# Varying a helical minibinder against a Flammeovirga UPF0102 protein

The starting design was a 68-residue minibinder that laid its first and third helices against the UPF0102 protein EI427_09145 from Flammeovirga. All structures here were predicted, and the binding outcomes were computed from them rather than measured.

Target sequence: MRSINTTAQKRFGTNGENIASKYLIDKGYTLLKRNYKYSYNEIDIICKKDRFLVFVEVKTRSSNDFGFPENHVSKKQINNITNAAIHYMETNNNSNYLVRYDIISITYTSNTIDIKHIEDAFY

Starting binder: SEKLFIRLNAQFLGVRLLVFQGEPEMIEPLEKMAKAVEPFVEQGNEVAKRLYPMILEAIEEGKEKYAQ

The predicted pose of the binder on its target:
Amino acid sequence: MRSINTTAQKRFGTNGENIASKYLIDKGYTLLKRNYKYSYNEIDIICKKDRFLVFVEVKTRSSNDFGFPENHVSKKQINNITNAAIHYMETNNNSNYLVRYDIISITYTSNTIDIKHIEDAFY
Amino acid sequence: SEKLFIRLNAQFLGVRLLVFQGEPEMIEPLEKMAKAVEPFVEQGNEVAKRLYPMILEAIEEGKEKYAQ
């Protein structure tokens, strides 16, 4: 018999992308794609607003997570995001938009959900 | 061409991130990108008109960051 905690932990991680999607819609973004996969690369959310086509990474964290700075992106991630962005744009004819990469960091505590949206995430 | 511009647009994001995250040698690629975008600005391409100043700003910020 599985514990309810294991099921809640899996839903906790899955809900992060749902929370990010709702946040983006509430801020006026148009969602275009979720979990876009190309050649071993995955983009969590692709959306647009104004004249930006935005590729979004969603990071979920607990309050005791001591990982790397939220805006640090590895060379491998940069290459993966760039290749996926090129493929998406060529396939979907999105040449009229400037490209942007964002991070949405969702921090769960026992009582709150904190959302941090880092636009243009290398700053 | 449209394909060239799509690639310049996406690659700028990656090269800009590399400069900011500790790779000042990637400033030269930014300068090459600015040169590649300039003819599209002269032709009146609206995306290029927005992208070009962003590339120039990234070059200036990169040079300033690593001047010390």
């Amino acid at each position: 018999m599985r514990s309810i905690n294991t099921t809640a932990q899996k839903r906790f991680g899955t809900n992060g992308e749902n929370i990010a999607s709702k946040y983006l819609i509430d801020k006026g973004y148009t969602l275009l794609k979720r979990n876009y996969k190309y050649s071993y690369n995955e983009i969590d959310i692709i959306c647009k607003k104004d004249r930006f086509l935005v590729f979004v990474e969603v990071k979920t964290r607990s309050s005791n997570d001591f990982g790397f700075p939220e805006n640090h992106v590895s060379k491998k991630q940069i290459n993966n995001i760039t290749n996926a962005a090129i493929h998406y744009m060529e396939t979907n004819n999105n040449s009229n938009y400037l490209v942007r990469y964002d991070i949405i960091s969702i921090t769960y505590t026992s009582n709150t959900i904190d959302i941090k949206h880092i636009e243009d995430a290398f700053y | 061409s449209e394909k060239l511009f799509i690639r310049l647009n996406a690659q700028f994001l990656g090269v800009r991130l590399l400069v900011f995250q500790g790779e000042p040698e990637m400033i030269e690629p930014l300068e090459k990108m600015a040169k590649a975008v300039e003819p599209f600005v002269e032709q009146g391409n609206e995306v290029a008109k927005r992208l070009y100043p962003m590339i120039l700003e990234a070059i200036e910020e990169g040079k300033e960051k690593y001047a010390q």

In helix 1, binder I6, A10, L13, L17 and L18 covered a hydrophobic stretch formed by target M89, I86, Y101, F122 and I78. Binder R7, R16 and E23 made salt bridges with target E90, D120 and K75, respectively. Helix 3 gathered around target L98, placing binder R50 near target R51. Each trial modified the baseline, meaning the best design up to that point.

## Trial 1

Q11E/L13P/M33I/R50E was strongly disfavored by the calculation. In the baseline, L13 lay against target Y101 and F122, R50 met target L98, and Q11 and M33 made little or no contact. The variant could not be placed reliably, so no contact singled out a cause.

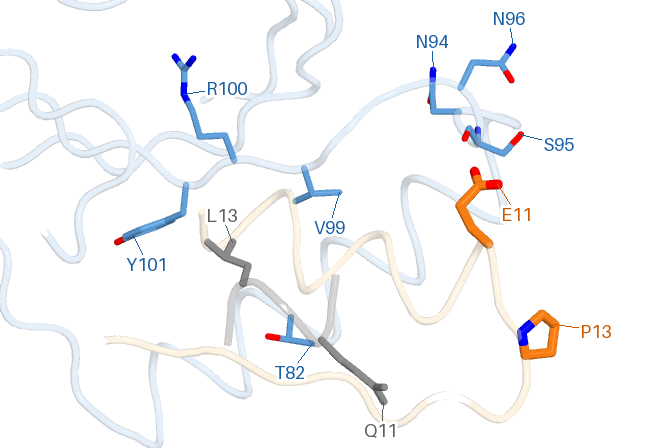
L13P and Q11E overlaid on the baseline pose near target T82, V99 and Y101, with old side chains gray, new ones orange and target residues blue. Only one of the repeated predictions is pictured each time, with dashes for its possible hydrogen bonds; the description keeps to bonds found in a majority of the models.

## Trial 2

A10G/L18Y was predicted to bind far worse. A10 had rested on target I86, and L18 on target K75 and I78. No dependable pose emerged, but glycine may have loosened helix 1, or tyrosine may have fitted poorly.

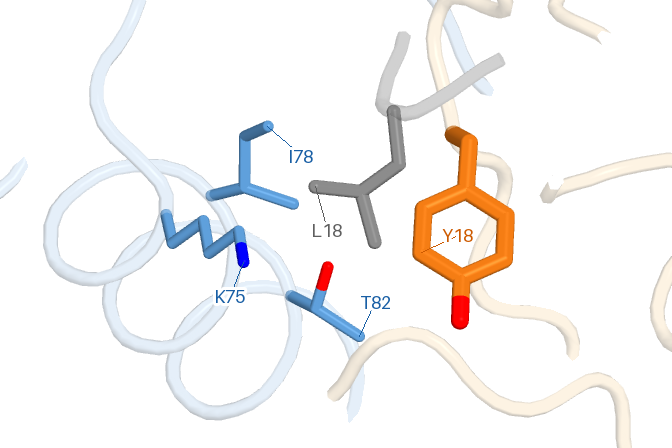
L18Y overlaid on the baseline pose beside target K75, I78 and T82.

## Trial 3

With L18I/F20Y, predicted binding was worse, and the binder's placement became uncertain. Isoleucine branches nearer the backbone than leucine, possibly spoiling the fit against target I78. Tyrosine added a hydroxyl to the ring that had met target Y123.

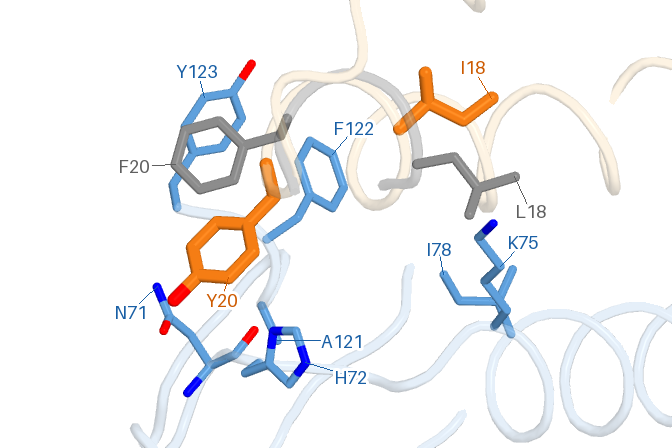
F20Y and L18I overlaid on the baseline pose near target K75, I78 and Y123.

## Trial 4

L18F/R50L was strongly favored by the calculation and became the baseline. F18 offered a broader surface to target K75 and I78. L50 kept contact with target L98 while removing a positive charge beside target R51. Better packing, reduced repulsion or both could explain the gain.

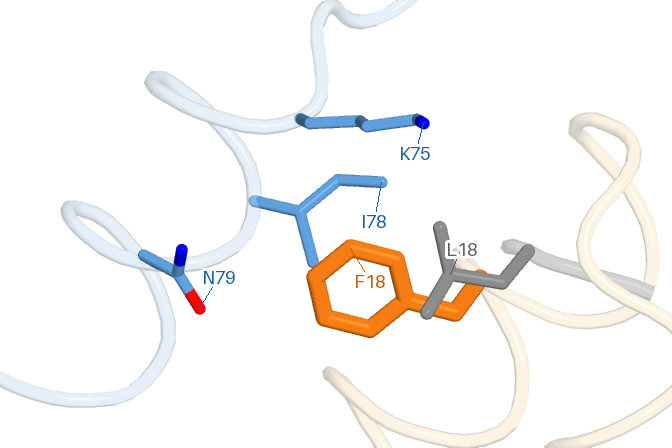
L18F beside target K75, I78 and N79.

## Trial 5

The pair L17K/L50E made predicted binding much worse and left no trustworthy pose. L17 had nestled among target I78, Y101 and F122, and L50 against target L98. Both swaps put charge at hydrophobic contacts, which may have been costly in this background.

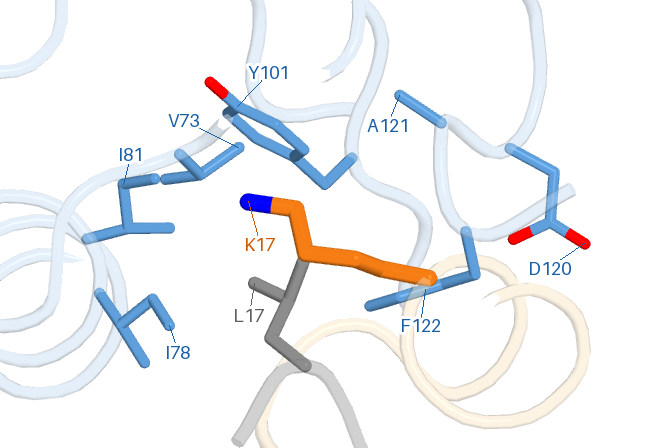
L17K overlaid on the baseline pose near target I78, Y101 and F122.

## Trial 6

R7M/L13F was heavily disfavored by the calculation. M7 reached target I86 but gave up the salt bridge to target E90. Whereas L13 had touched target V99, R100, Y101 and F122, F13 kept only Y101, suggesting that its ring fitted less well.

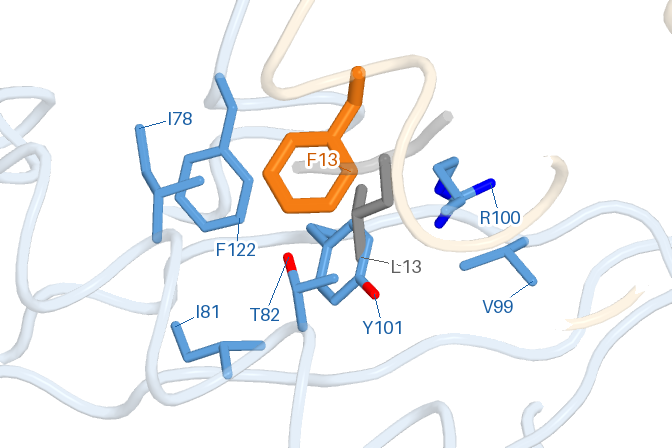
L13F among target V99, R100, Y101 and F122.

## Trial 7

F5L/L13G/L50I/L51M was predicted to bind worse. Without a side chain, G13 lost leucine's packing around target Y101, perhaps explaining why the binder shifted. I50 and M51 still met target L98, while L5 lost only a glancing contact with target S95.

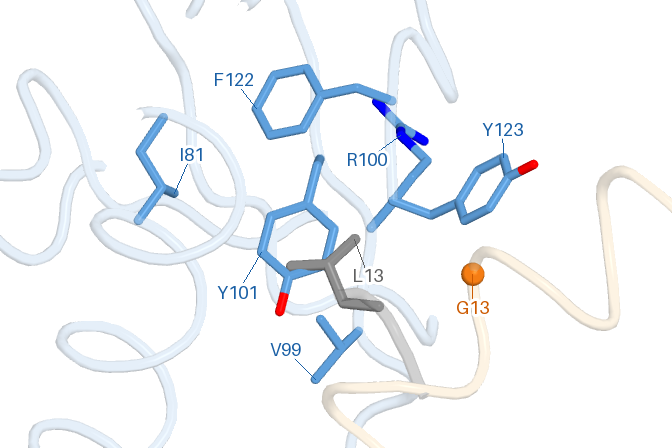
L13G near target V99, Y101, F122 and Y123.

## Trial 8

For E2S/G14M/R16K/F18Q, the calculation was unfavorable. K16 preserved the salt bridge to target D120, and M14 gained packing against target I78 and T82. These apparently could not offset the loss of E2's hydrogen bonds to target N93 and S95 and F18's contact with target K75 and I78.

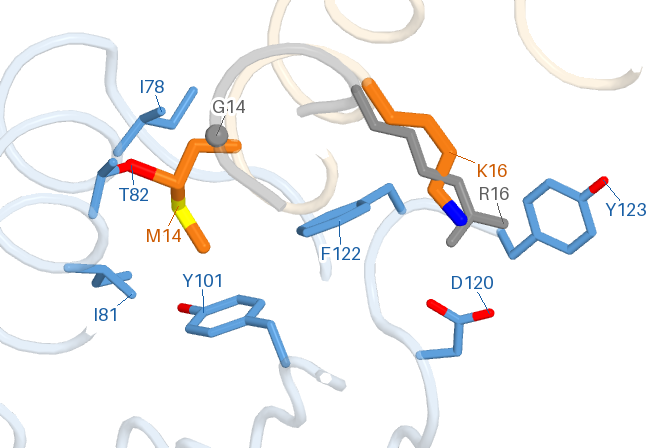
R16K and G14M near target I78, T82, D120 and F122.

## Trial 9

L13H/F18W improved predicted binding, and both swaps were carried forward. H13 stayed against target Y101 and F122 and added a hydrogen bond to the target V99 backbone, while W18 still covered target K75 and I78. Binder N9 and A10 also gained hydrogen bonds to the target backbone at V99 and Y101, which may have secured helix 1 along that strand.

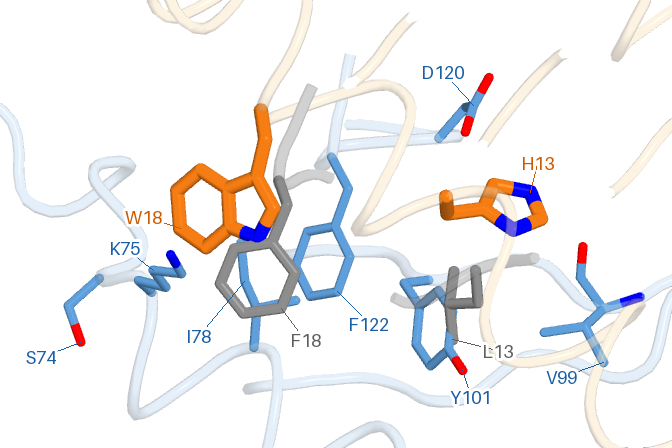
L13H and F18W with target K75, I78, V99 and Y101.

## Trial 10

H13L/W18L/E46P/L50D was predicted to bind much worse. D50 formed a salt bridge with target R51, but the hydrogen bonds gained in trial 9 disappeared, and position 18 offered a smaller side chain to target I78. Those losses plausibly outweighed the new charge pair. Position 46 remained outside the interface.

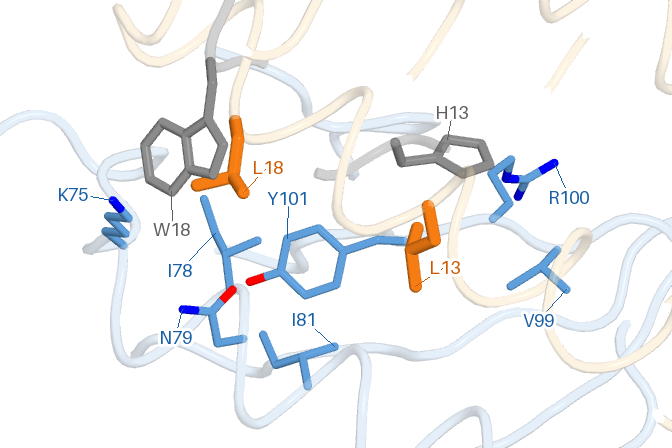
H13L and W18L with target K75, I78, V99 and Y101.

## Trial 11

A10S/L50I was sharply disfavored by the calculation, which found no convincing pose. A10 had sat against target I86 with its backbone bonded to target Y101, a close approach where a hydroxyl might be hard to accommodate. The swap of L50, which had touched target R51, could also have mattered.

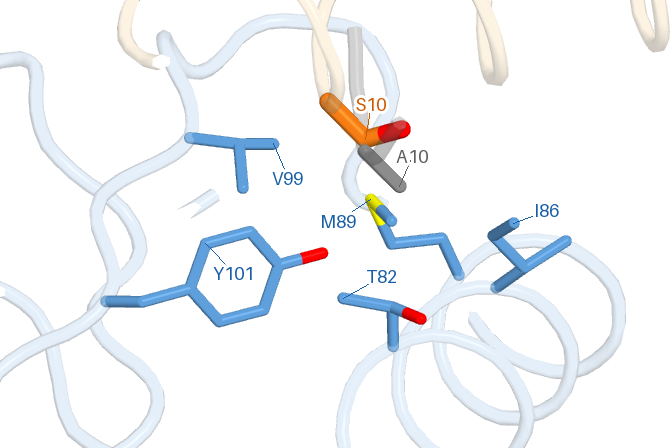
A10S among target T82, I86, M89 and Y101.

## Trial 12

H13P/L17K/W18L/L50E was favored by the calculation and became the baseline. E50 paired with target R51 while touching target L98. P13 lay against target Y101 and F122, L18 retained tryptophan's partners, and K17 met target I78 and F122, presumably through its hydrocarbon stem. Binder R16 and Q21 gained hydrogen bonds to the target backbone at F122 and V73, although F20 left target Y123.

Proline usually strains a helix, and P13, K17 and E50 had each appeared in disfavored variants in trial 1 or 5. Their value therefore seemed to depend on the combination.

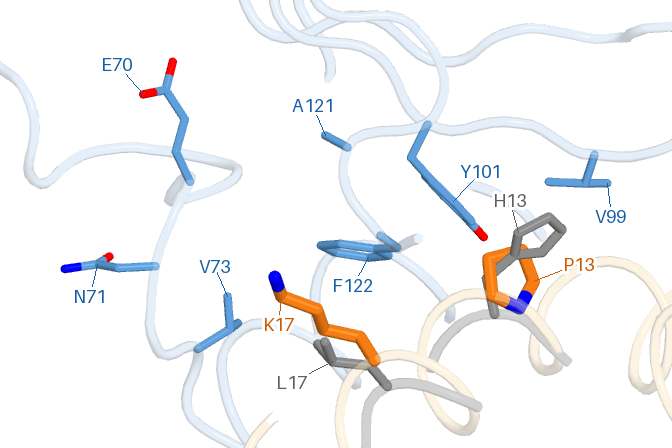
L17K and H13P near target V73, V99, Y101 and F122.

## Trial 13

With I6Y/R7I/P13V/E23D, predicted binding fell steeply and the pose was unresolved. Tyrosine may have crowded the site of I6 beside target M89 and E90, and the shorter D23 may have fallen short of target K75. The other swaps put branched side chains where the binder had met target I86 and Y101.

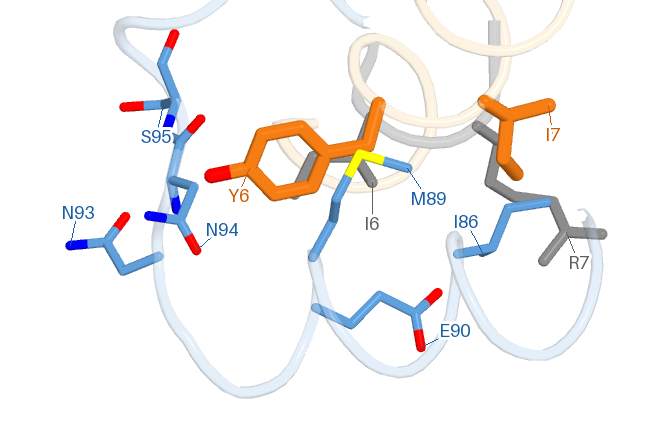
I6Y and R7I near target I86, M89 and E90.

## Trial 14

E2S/K17Y/Q21R/E46P left predicted binding about the same, so the baseline stood. Y17 added contact with target V73 and a hydrogen bond to the target N71 backbone, while R21 kept glutamine's partners. Losses possibly balanced these gains: S2 no longer reached target S95, and P13 and R16 lost contacts with target F122.

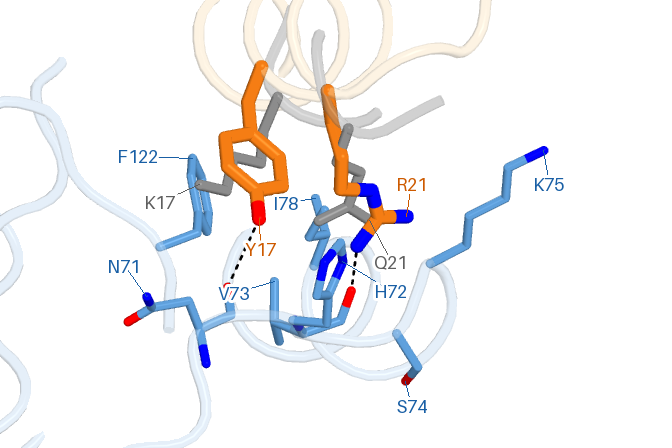
K17Y and Q21R beside target N71, H72, V73 and F122.

## Trial 15

Q11L/K17Y/Q21R/P29K was predicted to bind far worse, with no reliable placement. Because Y17 and R21 had been tolerated in trial 14, the other swaps were likelier causes. Q11 had touched target T82, whereas P29 lay off the interface in helix 2 and might have influenced the fold.

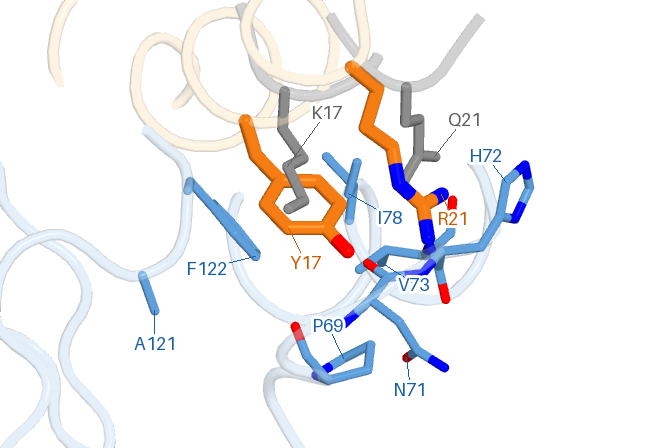
K17Y and Q21R overlaid on the baseline pose near target N71, H72 and V73.

## Trial 16

E2K/A10Q/Q21L/E23K was strongly disfavored by the calculation. The pose was too uncertain to interpret, but chemistry suggested several problems. K23 reversed the charge facing target K75, Q10 added bulk near target I86, and K2 and L21 replaced hydrogen-bond partners of target S95 and V73.

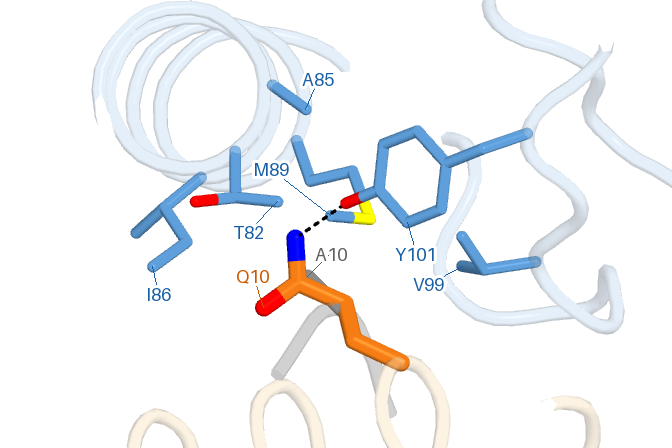
A10Q among target T82, I86, M89 and Y101.

## Trial 17

E2L/A10V/G14L/E23S gave worse predicted binding. V10 added contact with target T82, and L14 reached target I78, Y101 and F122. However, the hydrogen bond to target S95, the salt bridge to target K75 and R16's bond to target F122 all vanished. The extra hydrophobic contact apparently did not compensate.

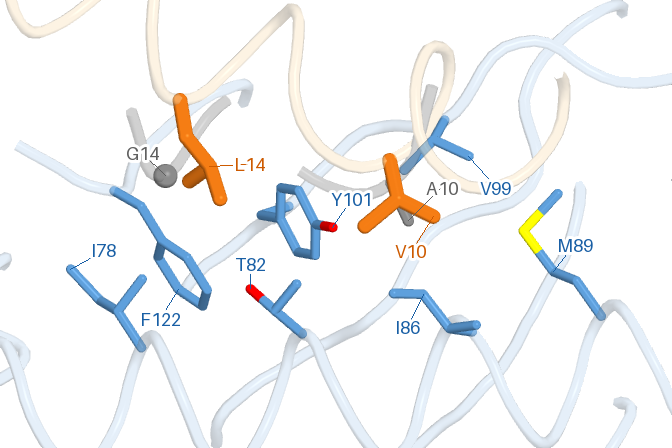
A10V and G14L near target I78, T82, I86 and Y101.

## What this target wants from a binder

The best design came from trial 12. It differed from the start by L13P/L17K/R50E and was predicted to bind far better, with a confidently modelled interface.

Final binder: SEKLFIRLNAQFPGVRKLVFQGEPEMIEPLEKMAKAVEPFVEQGNEVAKELYPMILEAIEEGKEKYAQ

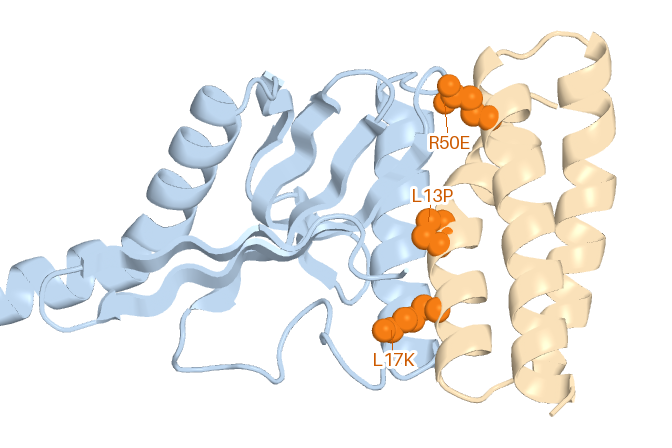
The final complex, with the target pale blue, the binder pale orange and side chains that differ from the start as orange spheres.

The predictions favored a closely fitted helix 1, with isoleucine at 6 against target M89, a small alanine at 10 against target I86, and a hydrophobic residue at 18 against target I78, where leucine, phenylalanine and tryptophan all served. At 13, histidine or proline covered target Y101 and F122 in favored combinations. Position 17 suited a side chain with enough nonpolar surface to meet target I78 and F122. On helix 3, binder V47, L51 and M54 enclosed target L98.

Around this core, the best model paired binder R16, E23 and E50 with the opposite charges of target D120, K75 and R51, while binder E2, N9 and Q21 supplied hydrogen bonds.

The calculations disfavored variants with glycine or polar residues at 10, glycine or phenylalanine at 13, or any tested replacement of E23. Since swaps always came in groups, these preferences were inferences, and P13, K17 and E50 were favored only when present together.